# Fitting a nanobody to a BrnT family toxin

How does a binder grip a surface where greasy side chains sit among charged ones? It must cover the hydrocarbon without stranding charges away from water. Our target, a BrnT family toxin from Desulfoluna, poses this problem across a helix and nearby strands. All structures and binding effects here are model predictions, not experimental findings.

Target sequence: MEIIWDPDKAALNMIKHGVRFSDAEAALWDALALTLEEQVHAGEKRHVTLGMSMTGFLVVVVYVYRGECIRIISARKATKRERKSYGKGI

Starting nanobody: QVQLVESGGGVVQAGGSLRLSCAASGSVSSDDLMAWYRQAPGNVRRLVAAIDVGNGRTNYEDSVRGRFTISRDNAENTVSLQMNSLKPEDTAIYYCNVNKYRNNIVLTSDSWGQGTQVTVSS

A model of the two together, with the target as the first chain:
Amino acid sequence: MEIIWDPDKAALNMIKHGVRFSDAEAALWDALALTLEEQVHAGEKRHVTLGMSMTGFLVVVVYVYRGECIRIISARKATKRERKSYGKGI
Amino acid sequence: QVQLVESGGGVVQAGGSLRLSCAASGSVSSDDLMAWYRQAPGNVRRLVAAIDVGNGRTNYEDSVRGRFTISRDNAENTVSLQMNSLKPEDTAIYYCNVNKYRNNIVLTSDSWGQGTQVTVSS
Repeated sequence: MEIIWDPDKAALNMIKHGVRFSDAEAALWDALALTLEEQVHAGEKRHVTLGMSMTGFLVVVVYVYRGECIRIISARKATKRERKSYGKGI
Repeated sequence: QVQLVESGGGVVQAGGSLRLSCAASGSVSSDDLMAWYRQAPGNVRRLVAAIDVGNGRTNYEDSVRGRFTISRDNAENTVSLQMNSLKPEDTAIYYCNVNKYRNNIVLTSDSWGQGTQVTVSS
């Protein structure tokens, strides 16, 4: 499974959230990641994962499946409540 | 739904200036991003400049930094792109875009205008 993204979406995401998609993709391989609420946008199912970024902070990543690829749509830092949920995987 | 109408395109000599405008009909909130993209013949559409509606933070593609300025007029619900020191490689169809967010966090939709042609001749 390959992870891809639109470079322009990544640039907008950096403006909006201050998170690089290249850093956030690690959350999709995080063994402790949590699946959050799924979304539907324009008839497309979006998946939401809370996981650890490559540089060591928790992120919420929104992504879709595109054939054999995963495309990242957005990524942001986890809220305080979300960070508690990740640790509580106790 | 947001509908976007671009204007201000045209033909200009190299070194000249143009100002593009984008009028948004419908709701644009402080949670949203507005942007200009461009598409040159034979190429994919690429981000040129973006502005965060709520805080005014901007970003520019490297090749336009220092020459182009994105700005927003909240009272008229418009975003503008001032393009100075135009070069032939700036020739493209320019598109206005808005990314809408719920609660300043969740990307919910994006909308595009029809585009306006900018042609820079030497």

Numbering is sequential along each chain, not by antibody convention. Mutations are always in the binder, and each variant is made from, and compared with, the best design so far.

At the start, binder Leu33 and Tyr101 rest against target Lys16, Leu33 and Leu47 cover target Leu12, and Asp110 forms a salt bridge with target Lys9.

## 1. Ser109 to Tyr, Asp110 to Asn

The predicted interaction between the target and this variant suffers. In CDR3, Ser109 grazes target His41 and Asp110 pairs with target Lys9. Neutral asparagine cannot form that salt bridge, and tyrosine adds bulk. Either may matter, as the variant has no reliable pose.

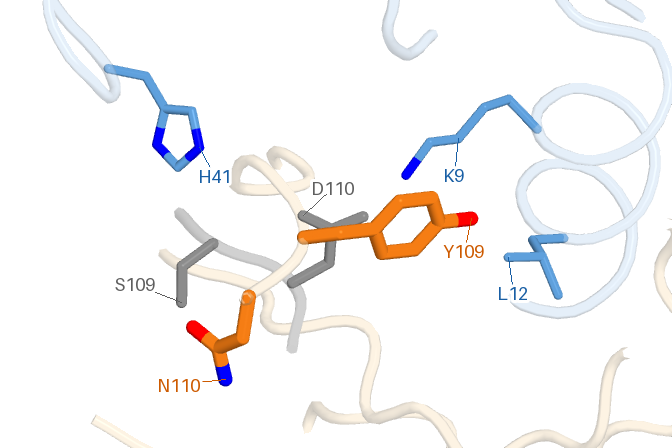
Ser109 to Tyr and Asp110 to Asn, overlaid on the earlier pose near target Lys9 and His41, with old side chains gray, new ones orange and target residues blue. Throughout, dashed lines are the polar contacts of just the one model drawn; the text goes by what most predictions agree on, which may be fewer bonds.

## 2. Ile105 to Leu, Val106 to Ile

These CDR3 mutations help predicted binding. Neither original residue touches the target consistently. Leu105 now lies against target Arg76, while Ile106 brushes target Gln39 and Arg46. The reshaped side chains may simply reach farther across the strands. Both are kept.

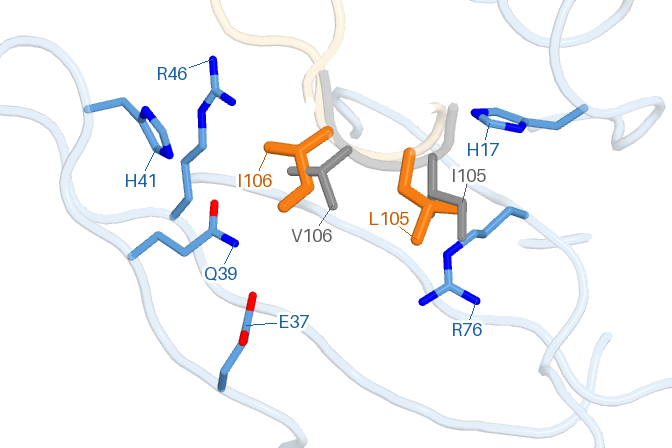
Ile105 to Leu and Val106 to Ile near target Gln39, Arg46 and Arg76.

## 3. Ala50 to Val, Asn99 to Asp

According to the prediction, this variant binds worse. Ala50 in CDR2 lightly touches target Leu12 and Ile15, and Asn99 in CDR3 skims target Lys9 and Leu12. No dependable pose emerges, but added bulk or a charge beside Leu12 could be the cause.

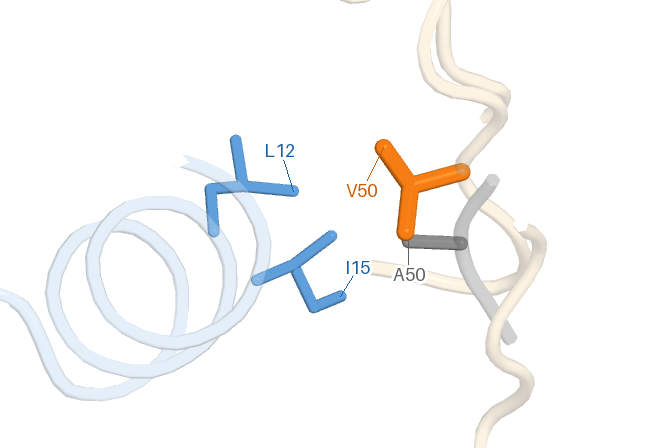
Ala50 to Val near target Leu12 and Ile15.

## 4. Tyr101 to Trp, Ile106 to Val

With these mutations, modelled binding drops. Tyr101 leans on target Lys16, whereas tryptophan meets target Ser74 instead. Val106 retains only a glancing contact with target Gln39. An aromatic ring suits lysine's hydrocarbon stem, so losing that pairing is a plausible cost.

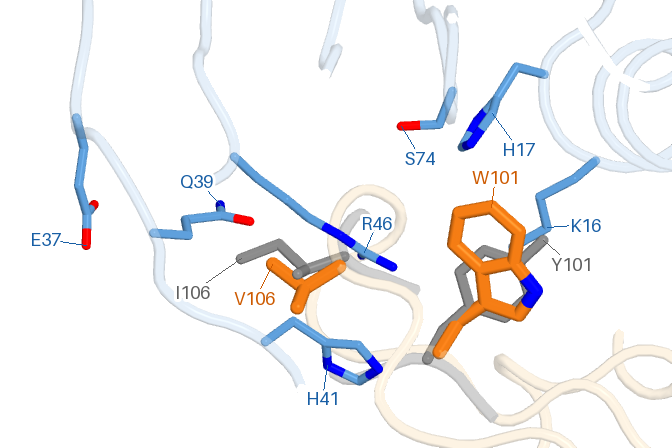
Tyr101 to Trp and Ile106 to Val near target Lys16, Gln39 and Ser74.

## 5. Ala50 to Met, Leu107 to Met

This variant is predicted to bind much less strongly. Ala50 sits by target Leu12 and Ile15, and the Leu107 backbone hydrogen-bonds to target Arg46. The new complex cannot be placed with confidence; methionine may be too long for position 50.

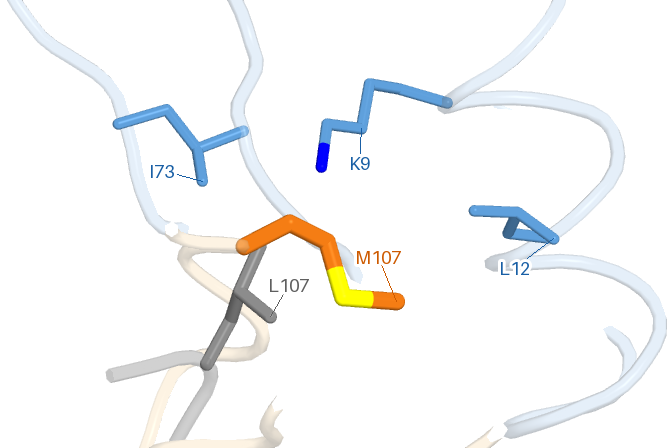
Leu107 to Met, overlaid on the earlier pose near target Lys9, Leu12 and Ile73.

## 6. Asp52 to Thr, Asp110 to Thr

The computed interaction suffers greatly. Asp52 in CDR2 lightly touches target Ile15 and Lys16, and Asp110 now only grazes target Lys9. The variant's pose is uncertain, but removing two negative charges near lysines plausibly weakens attraction.

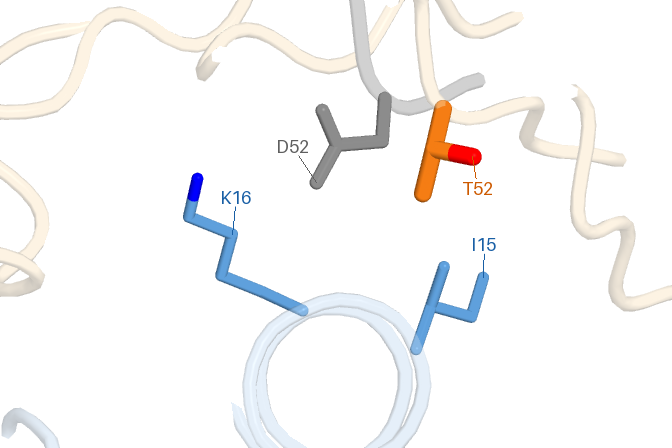
Asp52 to Thr near target Ile15 and Lys16.

## 7. Asp32 to Glu, Asn104 to His

These mutations badly hurt predicted binding, and no reliable pose remains. Asp32 in CDR1 and Asn104 in CDR3 both skim target Lys16, and Asn104 also skims target His17. Such faint contacts do not explain the loss.

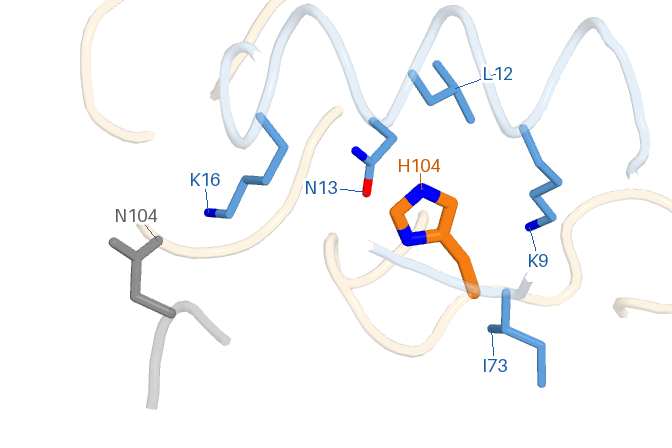
Asn104 to His, overlaid on the earlier pose near target Asn13 and Lys16.

## 8. Asp32 to Glu, Leu33 to Ala

According to the prediction, this variant binds worse. Leu33 in CDR1 covers target Leu12 and Lys16, which alanine is probably too short to do. The pose is unresolved, however, and lengthening Asp32 beside target Lys16 may contribute.

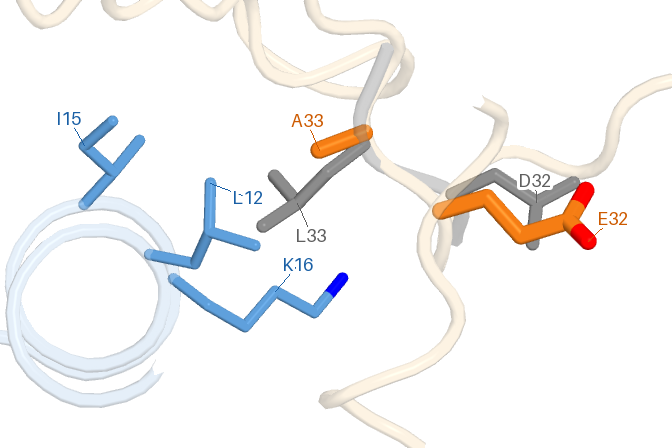
Asp32 to Glu and Leu33 to Ala, overlaid on the earlier pose near target Leu12, Ile15 and Lys16.

## 9. Leu33 to Ile, Arg102 to Gln

With this pair, modelled binding rises. Ile33 preserves the contacts with target Leu12 and Lys16 and adds target Ile15, suggesting a closer fit to the helix. Position 102 makes no lasting contact either way, though shedding positive charge could help near this basic site. Both are kept.

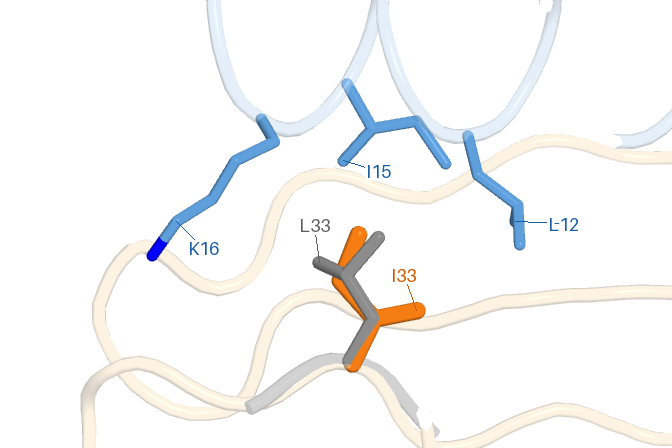
Leu33 to Ile against target Leu12, Ile15 and Lys16.

## 10. Ala50 to Phe, Ile106 to Arg

This variant is expected to bind much less strongly and has no trustworthy pose. Ile106 now rests on target Ser74 and hydrogen-bonds through its backbone to target Arg46. Arginine there risks charge repulsion, while phenylalanine at 50 may crowd target Leu12 and Ile15.

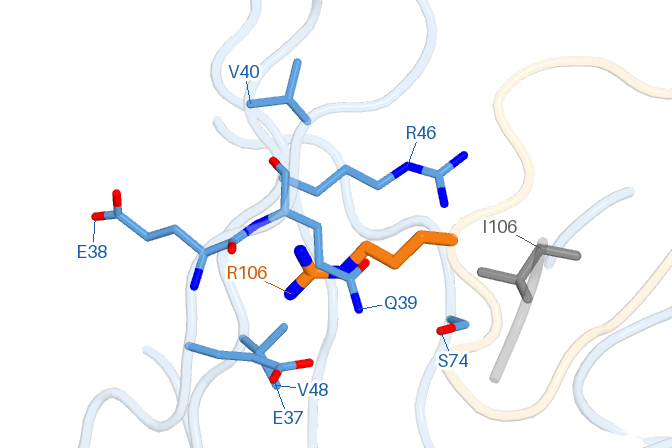
Ile106 to Arg, overlaid on the earlier pose near target Gln39, Arg46 and Ser74.

## 11. Leu107 to Pro, Asp110 to Glu

The predicted interaction benefits. The backbone hydrogen bond at 107 moves from target His41 to Arg46, and proline nestles against target Ile73. Asp110 has by now lost steady contact, but the longer glutamate forms a salt bridge with target Lys9. Proline may also stiffen the loop.

Elsewhere, binder Asn55, Asn99 and Leu105 gain contacts with target Ile15, Leu12 and Ser74, respectively, while Ile106 and Ser109 lose hydrogen bonds. Both mutations are kept.

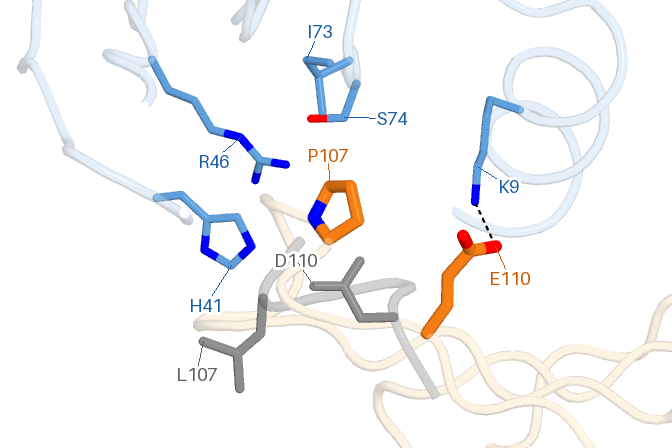
Leu107 to Pro and Asp110 to Glu near target Lys9, Arg46 and Ile73.

## 12. Asp52 to Gly, Asn59 to Leu

These CDR2 mutations greatly hurt computed binding. Asp52 now forms a salt bridge with target Lys16, which glycine forfeits, and binder Asn99 leaves target Leu12. Leu59 fits more closely against target Ala11 and Ile15 than asparagine does, but apparently cannot compensate.

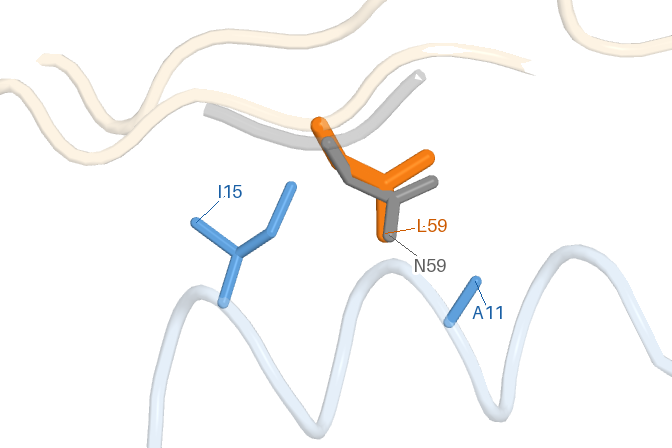
Asn59 to Leu against target Ala11 and Ile15.

## 13. Asn55 to Leu, Ile106 to Val

According to the prediction, this variant binds about as well. Leu55 loses asparagine's hydrogen bond to the target Ile15 backbone, Val106 loosens against target Val62, and binder Leu105 releases target Ser74 and Arg76. New contacts from binder Asn104 to target Lys16, and Thr108 to target His41, may offset this. Neither mutation is kept.

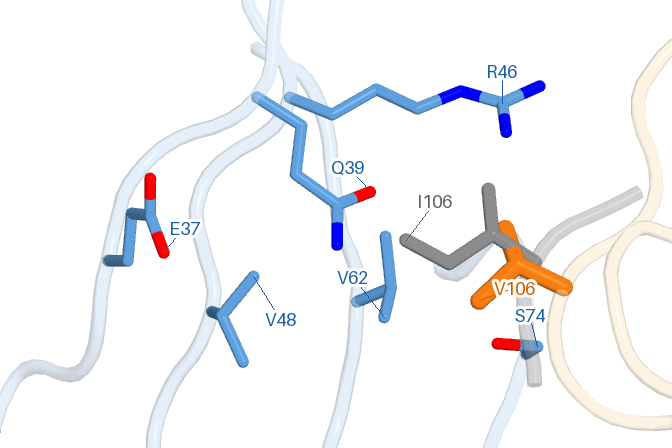
Ile106 to Val near target Gln39, Arg46, Val62 and Ser74.

## 14. Arg57 to Ser, Leu105 to Tyr

With these mutations, modelled binding drops. Tyr105 adds contacts with target His17 and Val62 while keeping Ser74 and Arg76. In CDR2, however, Ser57 loses arginine's packing and hydrogen bond with target Ile15, and binder Asp52 and Asn55 lose their bonds too. Arg57 may brace that network.

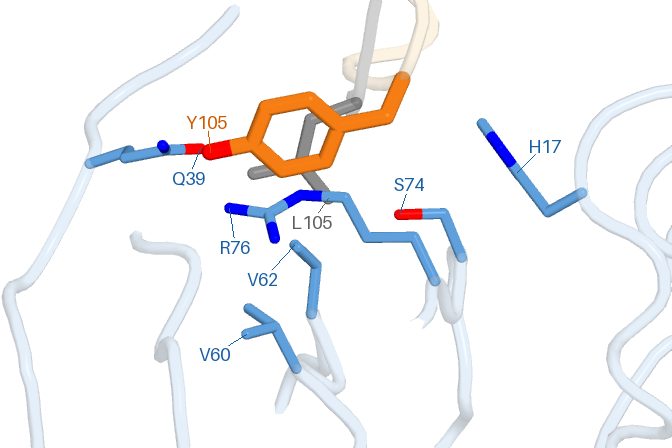
Leu105 to Tyr near target His17, Val62, Ser74 and Arg76.

## 15. Ala50 to Thr, Asn55 to Tyr

This variant is predicted to bind much less strongly, with no convincing pose. Tyrosine may disrupt the Asn55 hydrogen bond to the target Ile15 backbone. Since leucine at 55 was tolerated in variant 13, crowding by Thr50 near target Leu12 and Ile15 is also a suspect.

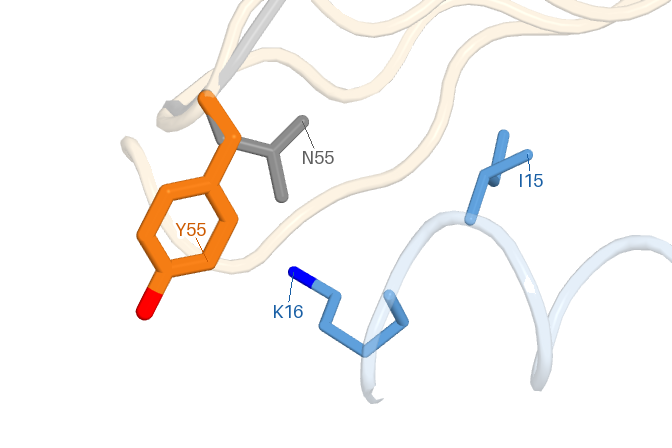
Asn55 to Tyr, overlaid on the earlier pose near target Ile15 and Lys16.

## 16. Leu105 to Asp, Ile106 to Val

The modelled interaction benefits. Where leucine merely lies against target Arg76, Asp105 forms a salt bridge, and its backbone hydrogen-bonds to target His17 in place of Ser74. Val106 loosens against target Val62, and binder Asn104 and Thr108 gain the contacts seen in variant 13. The new charge pair is a likely contributor, though not tested alone. Both mutations are kept.

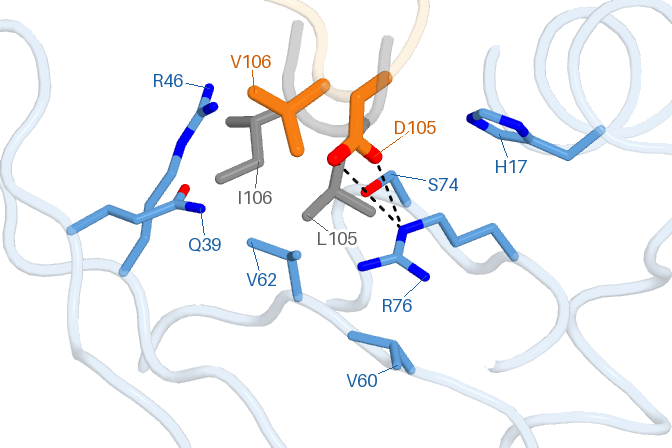
Leu105 to Asp and Ile106 to Val near target His17, Val62 and Arg76.

## 17. Ile51 to Met, Pro107 to Leu

These mutations severely hurt predicted binding. Position 51 only grazes target Ile15 with either side chain. Leu107 retains the backbone bond to target Arg46 but trades target Ile73 for Lys9, and binder Asn99, Asn104 and Thr108 lose packing. Proline may help hold CDR3 in shape, although Met51 could share the blame.

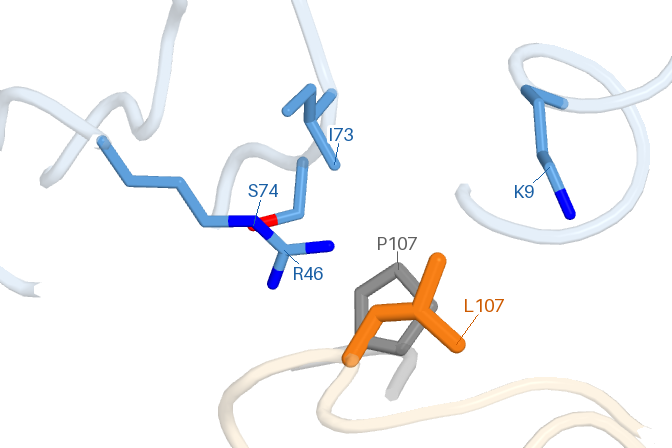
Pro107 to Leu near target Lys9, Arg46 and Ile73.

## 18. Asp32 to Glu, Tyr101 to Arg

According to the prediction, this variant binds far worse and lacks a reliable pose. Arginine replaces the ring lying against target Lys16 with a potentially repulsive charge. Glu32, near the same lysine, has lost in every pairing, so the cause is ambiguous.

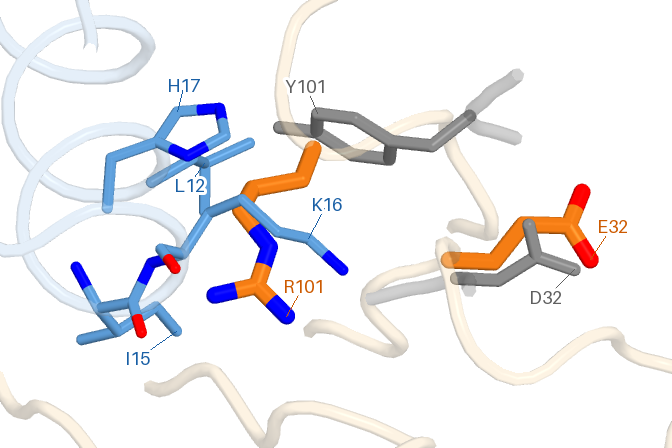
Asp32 to Glu and Tyr101 to Arg, overlaid on the earlier pose near target Lys16 and His17.

## What this target wants

The best design overall is variant 16, predicted with a confident interface to bind far better than the start. It carries Ile33, Gln102, Asp105, Pro107 and Glu110, with position 106 back at valine.

Final nanobody: QVQLVESGGGVVQAGGSLRLSCAASGSVSSDDIMAWYRQAPGNVRRLVAAIDVGNGRTNYEDSVRGRFTISRDNAENTVSLQMNSLKPEDTAIYYCNVNKYQNNDVPTSESWGQGTQVTVSS

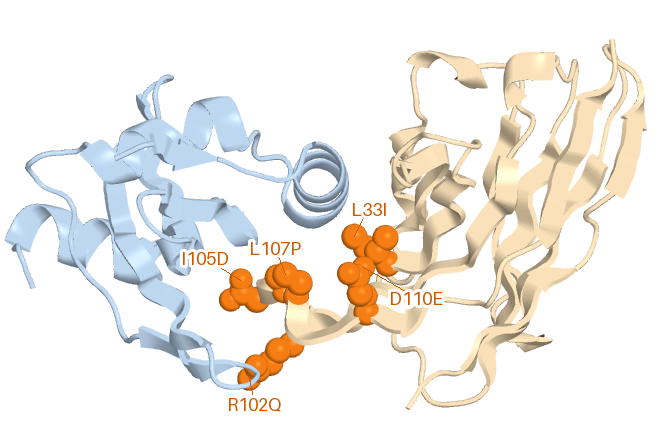
The final complex, with the target pale blue, the binder pale orange and side chains that differ from the start as orange spheres.

The predictions favor hydrophobic cover for the helix: binder Ile33 against target Leu12, Ile15 and Lys16, Tyr101 along Lys16, and framework Tyr37 and Leu47 against target Asp8. They favor acidic partners for the target's positive charges: Asp52 for Lys16, Asp105 for Arg76 and Glu110 for Lys9. Binder Asn55 and Arg57 hydrogen-bond to the target Ile15 backbone, and Pro107 seats CDR3 against target Ile73 and Arg46.

The predictions disfavor enlarging binder Ala50, lengthening Asp32, replacing Tyr101 or Pro107, removing the acids at 52 and 110, and placing arginine beside the target's basic residues. Because every mutation came with a partner, these preferences remain inferences.